# Minibinder substitutions against a YdcF family protein

The target was a YdcF family protein from Actinomadura decatromicini.

Target sequence: MGSRVRASSIGTNQVPQVEIAAERYRRGLAPLIIATGGVNRHNQIIEGRVFRDLLVERGVPAGVIRVEDQSANTWENVERALPFLREALAAGLAVTAVTKWYHRRAVHVLKTVAPEIGPFHAIGWDPVYSGEVITRHNWPDVPAARRRVVREWDEVTRRVGDGSFATAERSGGVWR

Starting binder sequence: MKNAFIFIAYDDDDDESEEEFKKFLKKLLKRYKGKGISEKELYELLIILINEKDFDDESEEDFE

Computed backbone of the complex, before any changes:
Amino acid sequence: MGSRVRASSIGTNQVPQVEIAAERYRRGLAPLIIATGGVNRHNQIIEGRVFRDLLVERGVPAGVIRVEDQSANTWENVERALPFLREALAAGLAVTAVTKWYHRRAVHVLKTVAPEIGPFHAIGWDPVYSGEVITRHNWPDVPAARRRVVREWDEVTRRVGDGSFATAERSGGVWR
Amino acid sequence: MKNAFIFIAYDDDDDESEEEFKKFLKKLLKRYKGKGISEKELYELLIILINEKDFDDESEEDFE
């Protein structure tokens, strides 16, 4: 399979979440993949559908992929994916969230909106902002990155403090 | 172990200017300034707190 990232043809250089899930599928570790995301307001593409197409291109059968294509935010990603998350539970599957490494609200929202999934895993990937791959080591030096990282920490801290997000903690490699 | 993988998107509505962010950051840090450390020292501590590794890297076998 051609591994050239099609991001250059759709306006990005990399689609890490797709690569991660496709790699796990090829190893027999990802029998269900839930691609979420409605219209991206910046480019008008429907993210969940683009992710499905990219997964199929990388050899993931359509029957493995569930598409949620109406969500406008993180909360709705999880809320609208509930039927698919319940399908995973009925099949005896644990859940792994795939999101940007700094996107802490992903685990809090997942626990708050879908507590029935029980303990889960989270894989973080490195976004690109201002032409830089953003890591835990360089984000303070890149203005677009530091705004997002600090704002995310602040948002989660406030929402846990006011009770709108469940607490979440990582223990033994899983989130509870 | 076999998992269902779910992609979770970030709410990327950042239209914020650097000037707006710097004002926000100063207010955030001022809350703690009266405790005998500088704003620079507080920002360095915030970086340490944020950088605690919470998520697995894509290369880790997080479900083995």

All structures and binding outcomes here were predicted from computer models, and none was measured.

## The binder's strand and its neighboring loops

The first mutant combined A4N and F55L. In the binder's strand, A4 had packed on target L32 and L93, while loop residue F55 lay among target T99, W101, H103, R104 and W175. Predicted affinity was lower. N4 lost L32 and the backbone pairing with target T96, and L55 lost T99 and H103. A polar amide may have suited the nonpolar site poorly, and leucine offered less surface than the ring.

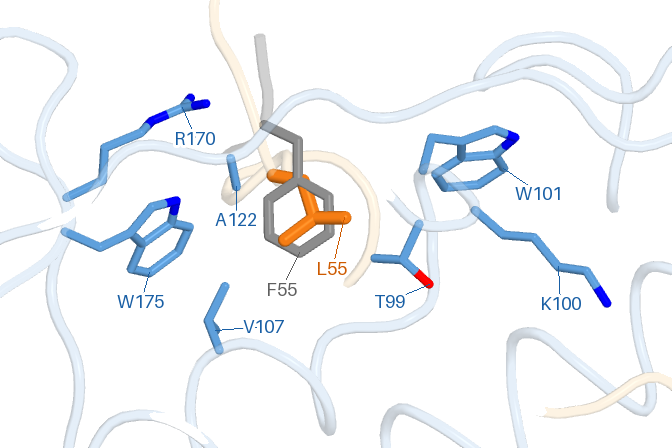
F55L near target T99, W101 and W175, with the old side chain gray, the new one orange and target residues blue. In every panel, a dashed line is a polar contact in that particular model; a bond that most other predictions lack is treated as absent in the text.

I6Y and D14E replaced a strand isoleucine packed on target I34, T36, L85 and A97 and a loop aspartate salt-bridged to target R147 and R148. The modelled interaction got weaker. Y6 only grazed the target and lost its backbone pairing, suggesting that the ring did not fit. E14 touched target H42, while binder D15 took over the salt bridges.

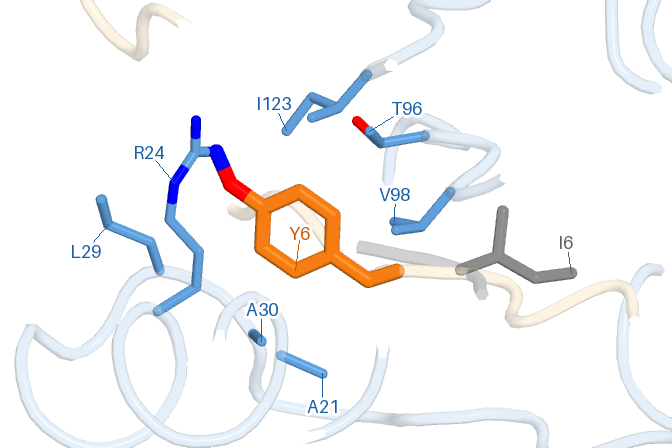
I6Y near target R24, T96 and V98, with the old binder laid onto the new pose.

Next came K2E, at a loop residue resting on target P31, with F21Y, whose phenylalanine packed from the first helix onto target R146, R147 and V150. This mutant was a poorer predicted binder. E2 still touched P31, but Y21 kept only R147, so lost helix packing was a plausible cause.

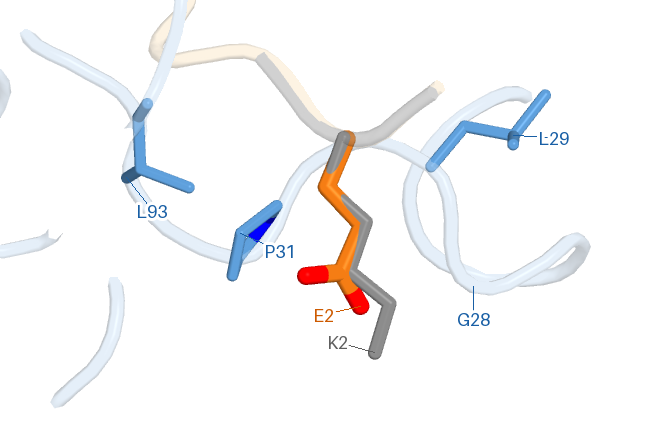
K2E beside target G28, L29, P31 and L93.

A4E and F24D put acids in place of the alanine beside target L32 and L93 and a helix phenylalanine lying on target R151 and D154. Predicted binding was greatly reduced, and no reliable complex was obtained. Burying a charge at position 4 or placing one near target D154 could each have been costly.

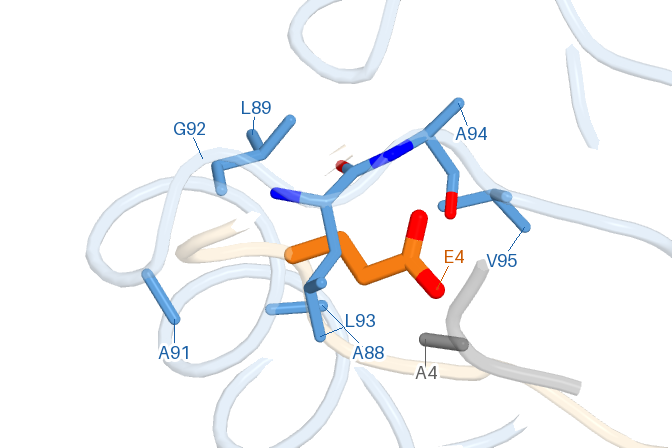
A4E near target A88, L93 and V95, with the mutant laid onto the earlier design's pose.

F5G was paired with Y10F. The strand's F5 had packed on target R24, A30, T96 and V98, and the loop's Y10 on target K100, Y102, H103 and E152. The mutant was predicted to bind worse. G5 retained only backbone hydrogen bonds, and F10 touched only H103. Glycine probably left a gap and made the strand more flexible.

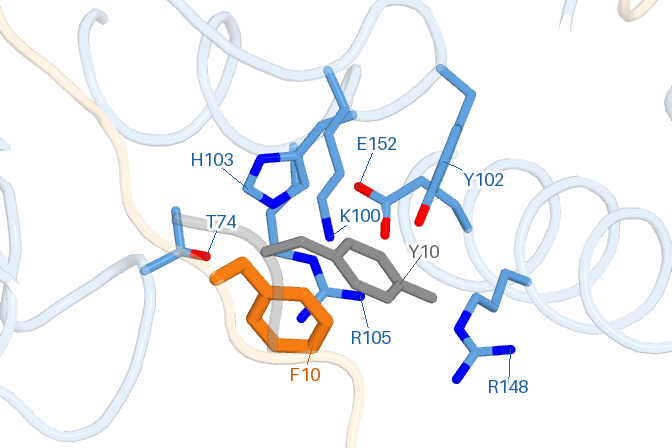
Y10F among target K100, Y102, H103 and E152.

N3Y and F63Y altered a strand asparagine hydrogen-bonded to target T96 and a tail phenylalanine packed on target R24 and L29. Predicted binding was essentially unchanged, and neither substitution was kept. Y3 gave up T96 and reached target H121, while Y63 hydrogen-bonded to R24 and packed on H121 and I123. Gains and losses may have balanced.

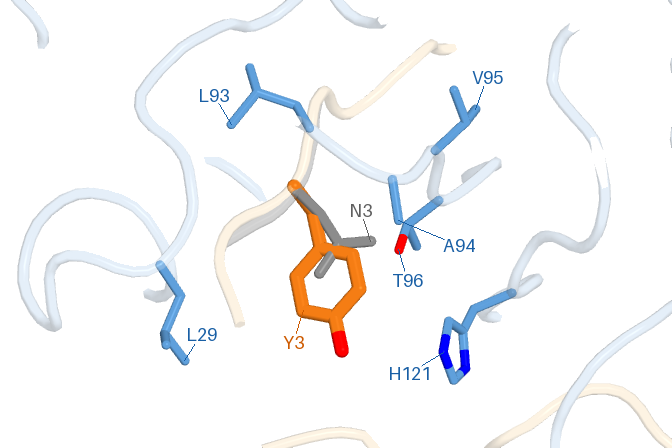
N3Y near target A94, T96 and H121.

I6K and D15Q changed the isoleucine against target I34 and L85 and a loop aspartate salt-bridged to target R41. Predicted affinity was lower. K6 kept its backbone pairing and reached the backbone of target N77, but carried a charge into largely nonpolar surroundings. Neutral Q15 made no lasting contact. Either could have explained the decline.

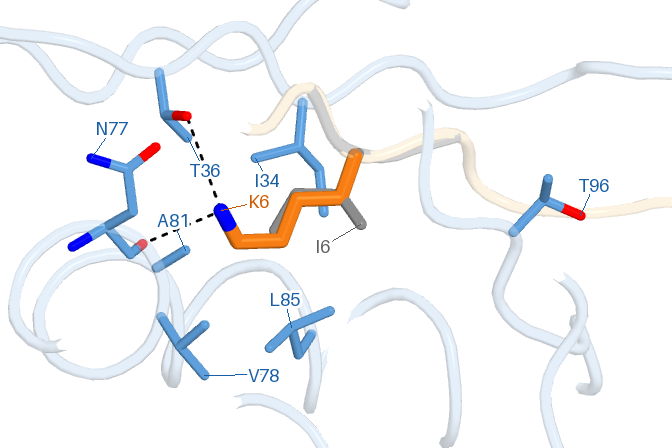
I6K among target I34, N77, V78 and L85.

## The first helix, acidic loop and strand

E18R and F24W both fell in the binder's first helix, where E18 had formed salt bridges with target R146 and R147, and F24 had covered target R151 and D154. The modelled interaction got weaker. W24 added target V150, but R18 had no stable partner and binder F21 lost some packing. The arginine-rich target helix likely repelled the new positive charge.

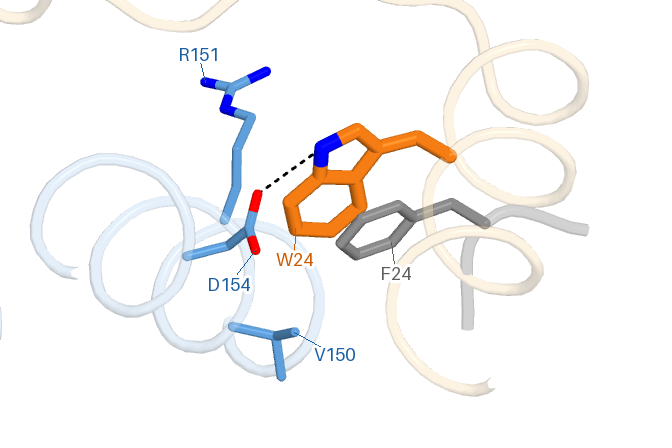
F24W against target V150, R151 and D154.

D12Y and E18A removed the binder acids paired with target R148 and with R146 and R147, respectively. The result was a much poorer predicted binder. Y12 merely brushed target R105 and R151, and A18 held no persistent contact. Losing both charges probably weakened attraction to this basic surface.

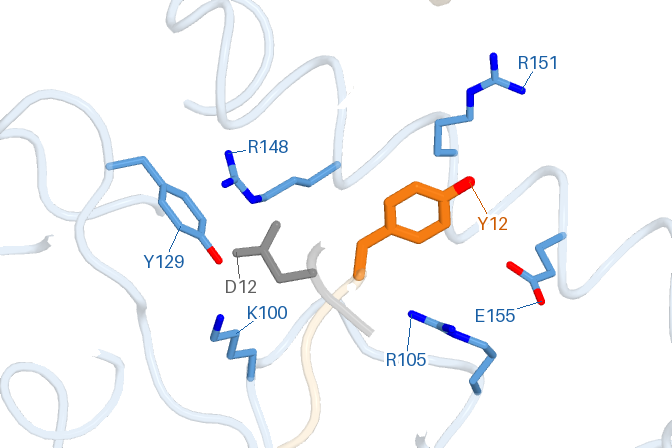
D12Y near target R105, R148 and R151.

K2I and F5E replaced the lysine on target P31 and the ring against target R24, A30, T96 and V98. Predicted binding was reduced. I2 kept P31, and E5 formed a salt bridge with R24 but lost T96. Binder D14 also lost its salt bridges. The new ion pair may not have repaid the loss of a ring in this partly nonpolar site.

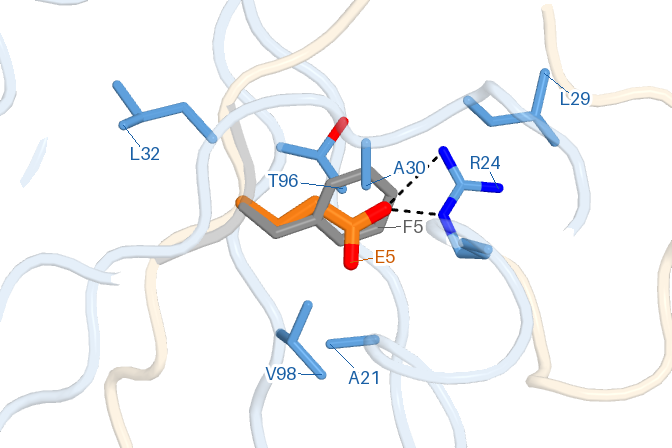
F5E among target R24, A30, T96 and V98.

A4P and E18F altered the alanine whose backbone paired with target A94 and T96 and the glutamate facing target R146 and R147. This mutant was predicted to bind far worse, and its placement on the target was uncertain. Proline lacks the backbone NH used in strand pairing and phenylalanine cannot form salt bridges, so both may have contributed.

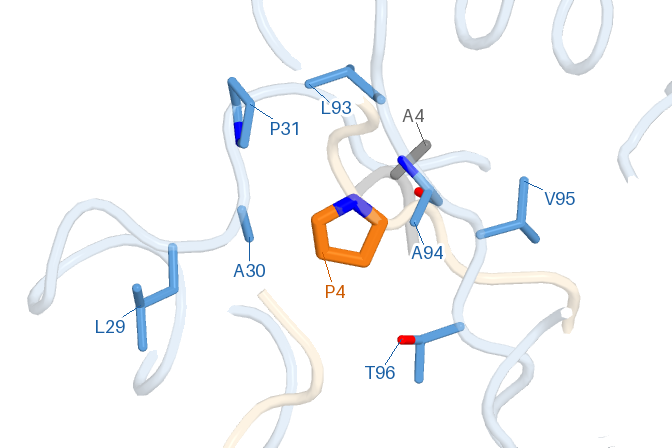
A4P near target L93, A94 and T96, with the mutant laid onto the earlier design's pose.

## The loops and the paired strand

A9D and D56P changed two binder loops. A9 had made backbone hydrogen bonds to target T74 and N77. D56 had paired with the backbone of target A122 and G124 and formed a salt bridge with R170. Predicted affinity was higher, and the mutant became the parent sequence. D9 hydrogen-bonded to target Q17, W125 and the K100 backbone, while P56 kept G124 and packed on target T99, W101 and R104. The added polar anchoring, the stiffer and better-packed loop, or both could have helped.

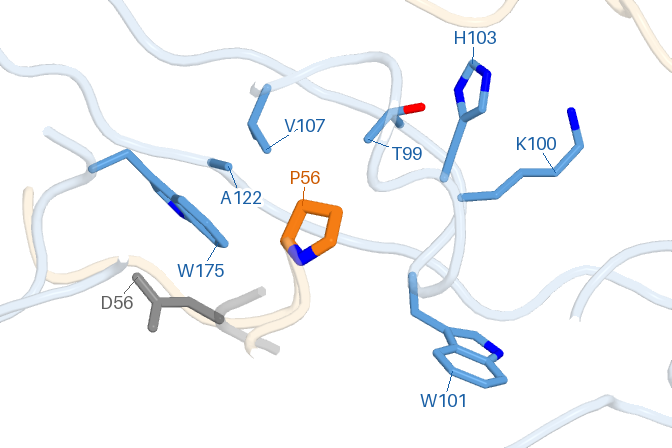
D56P near target T99, W101 and H103, with the old binder laid onto the new pose.

On this parent, N3Y was combined with F5H. N3 had hydrogen-bonded to target T96, and F5 had packed on target R24, A30, T96 and V98. The modelled interaction got stronger, and both substitutions were carried forward. Y3 again reached target H121, and H5 preserved the ring packing while adding a hydrogen bond to R24. A polar ring plausibly suited this mixed site, although its effect was not separated from that of Y3.

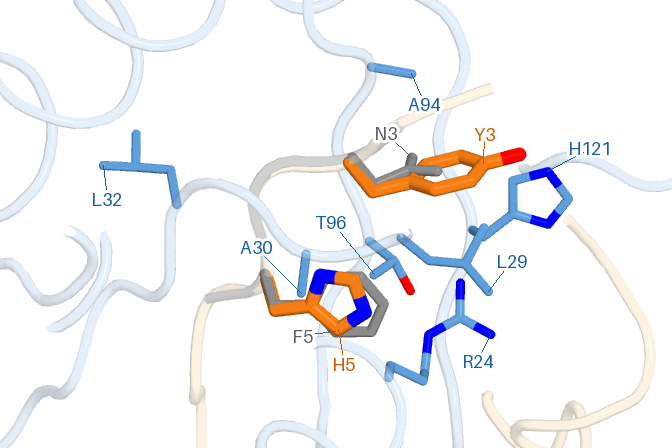
F5H and N3Y near target R24, A30, T96 and H121.

## The binder's helices

D15E and F21Y replaced the aspartate paired with target R41 and the phenylalanine on target R146, R147 and V150. Predicted binding was reduced. E15 scarcely touched target H42, and binder D14 switched from target R147 and R148 to R41. Y21 again lost V150. Both the rearranged loop and the poorer packing were possible causes.

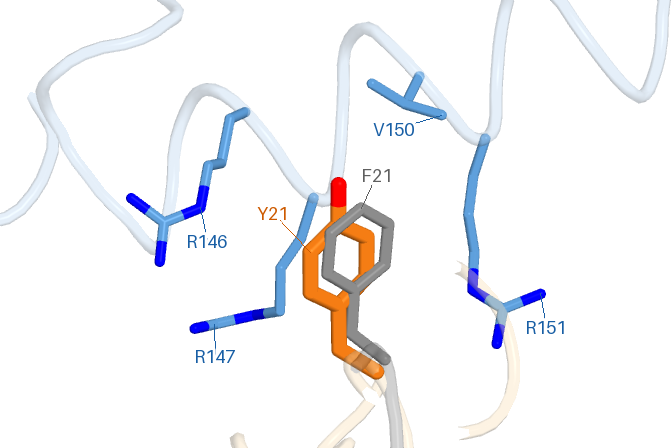
F21Y beside target R146, R147, V150 and R151.

F21Q and F24W changed the two rings that together covered target R146, R147, V150, R151 and D154. The mutant was a poorer predicted binder. Q21 touched only R147, while W24 lay on R147, V150 and R151. The larger ring apparently did not make up for the nonpolar surface lost at position 21.

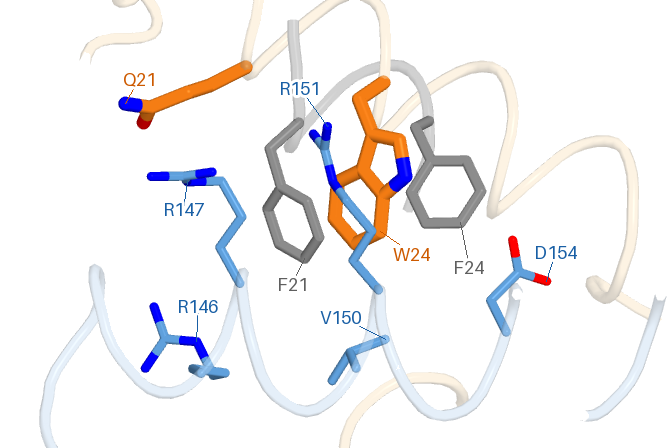
F24W and F21Q along target R146, R147, V150, R151 and D154.

F21I was then paired with Y43W. F21 had packed on target R146, R147 and V150, whereas Y43, in the second helix, had only skimmed target P140 and R146. Predicted affinity was lower. W43 reached R146 and V150, but I21 kept only R147, and binder E18 lost its salt bridge to R146. Hydrophobicity alone seemed insufficient at position 21, where phenylalanine's shape may have mattered.

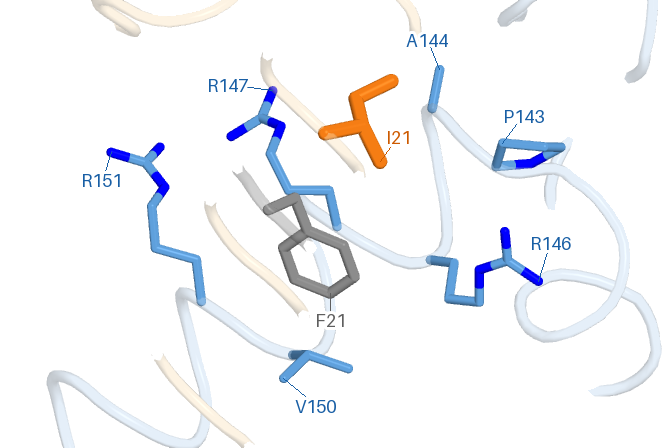
F21I near target R146, R147 and V150.

## Strand side chains and loop contacts

A4I and D12E enlarged two binder residues. In the parent sequence, A4 packed only on target L32, and D12 formed a salt bridge with target R105. The mutant was predicted to bind better and became the new parent. I4 kept its backbone pairing and packed on target L32, I34, A88 and V95, probably filling nonpolar space that alanine had left empty. E12 kept R105 and added hydrogen bonds to target T74, so either substitution could have contributed.

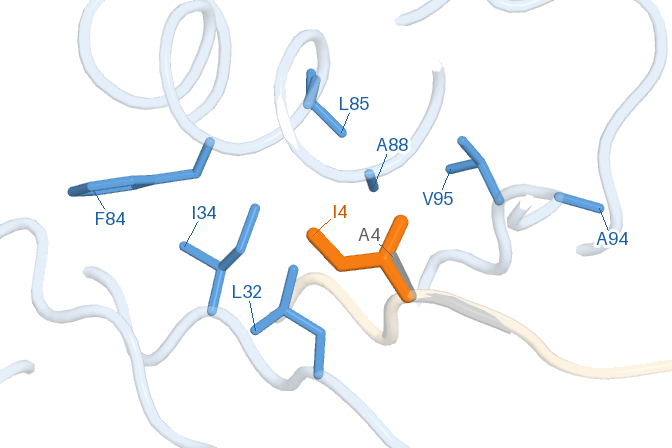
A4I among target L32, I34, A88 and V95.

F7L and P56K replaced a strand ring enclosed by target Q17, V18, A21, I33, A35, F51, L55 and V98 and the proline on target T99, W101, H103 and R104. The modelled interaction got much weaker. L7 packed only on Q17, F51 and V98, and K56 barely reached target G124, R136 and R170. An underfilled pocket and a flexible, positive residue near arginines were both likely liabilities.

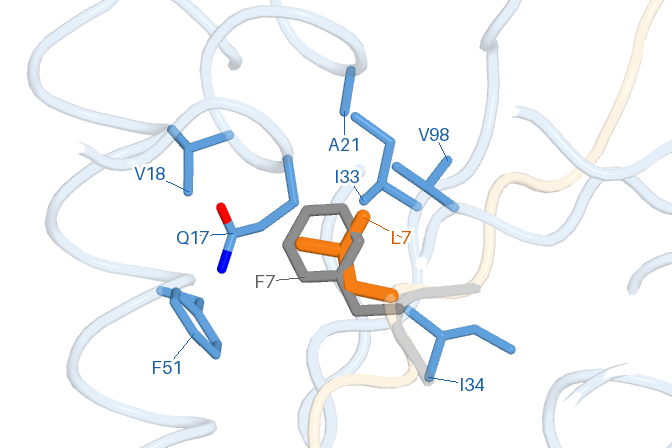
F7L among target Q17, V18, A21, I33 and F51.

## What the predictions favored

The best design carried N3Y, A4I, F5H, A9D, D12E and D56P. Its predicted binding was greatly improved over the start, and its interface was modelled with confidence.

Final binder sequence: MKYIHIFIDYDEDDDESEEEFKKFLKKLLKRYKGKGISEKELYELLIILINEKDFPDESEEDFE

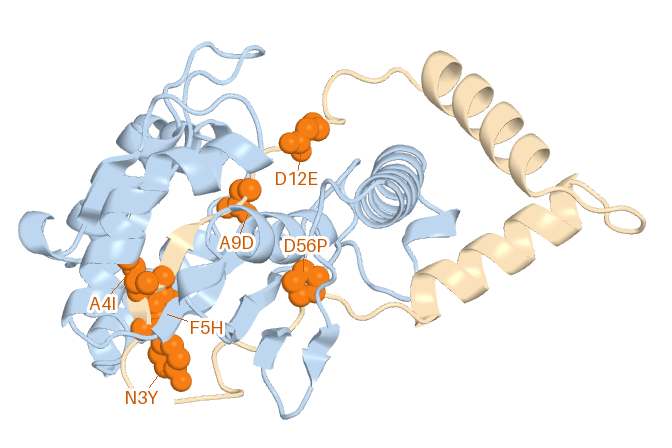
The whole final complex, with the target pale blue, the binder pale orange and side chains that differ from the start as orange spheres.

Because substitutions came in pairs, preferences at single positions remained inferences. The predictions favored a binder strand at positions 3 to 7, paired through its backbone with target L32 and I34 on one side and A94, T96 and V98 on the other. It was best served by isoleucines at 4 and 6, a ring at 5 that could hydrogen-bond to target R24, and phenylalanine in the pocket at 7.

Beyond the strand, the models favored aspartate at 9 near target Q17 and W125, and acids at 12, 14, 15 and 18 facing target R105, R148, R41 and R146. They also preferred phenylalanines at 21 and 24 along the target's arginine-rich helix, and phenylalanine and proline at 55 and 56 against target W101 and R104.

Features to avoid, according to the predictions, were polar residues or proline at 4, lysine or tyrosine at 6, loss of the rings at 5, 7, 21 or 55, and neutral or positive replacements for the acids facing the target's arginines.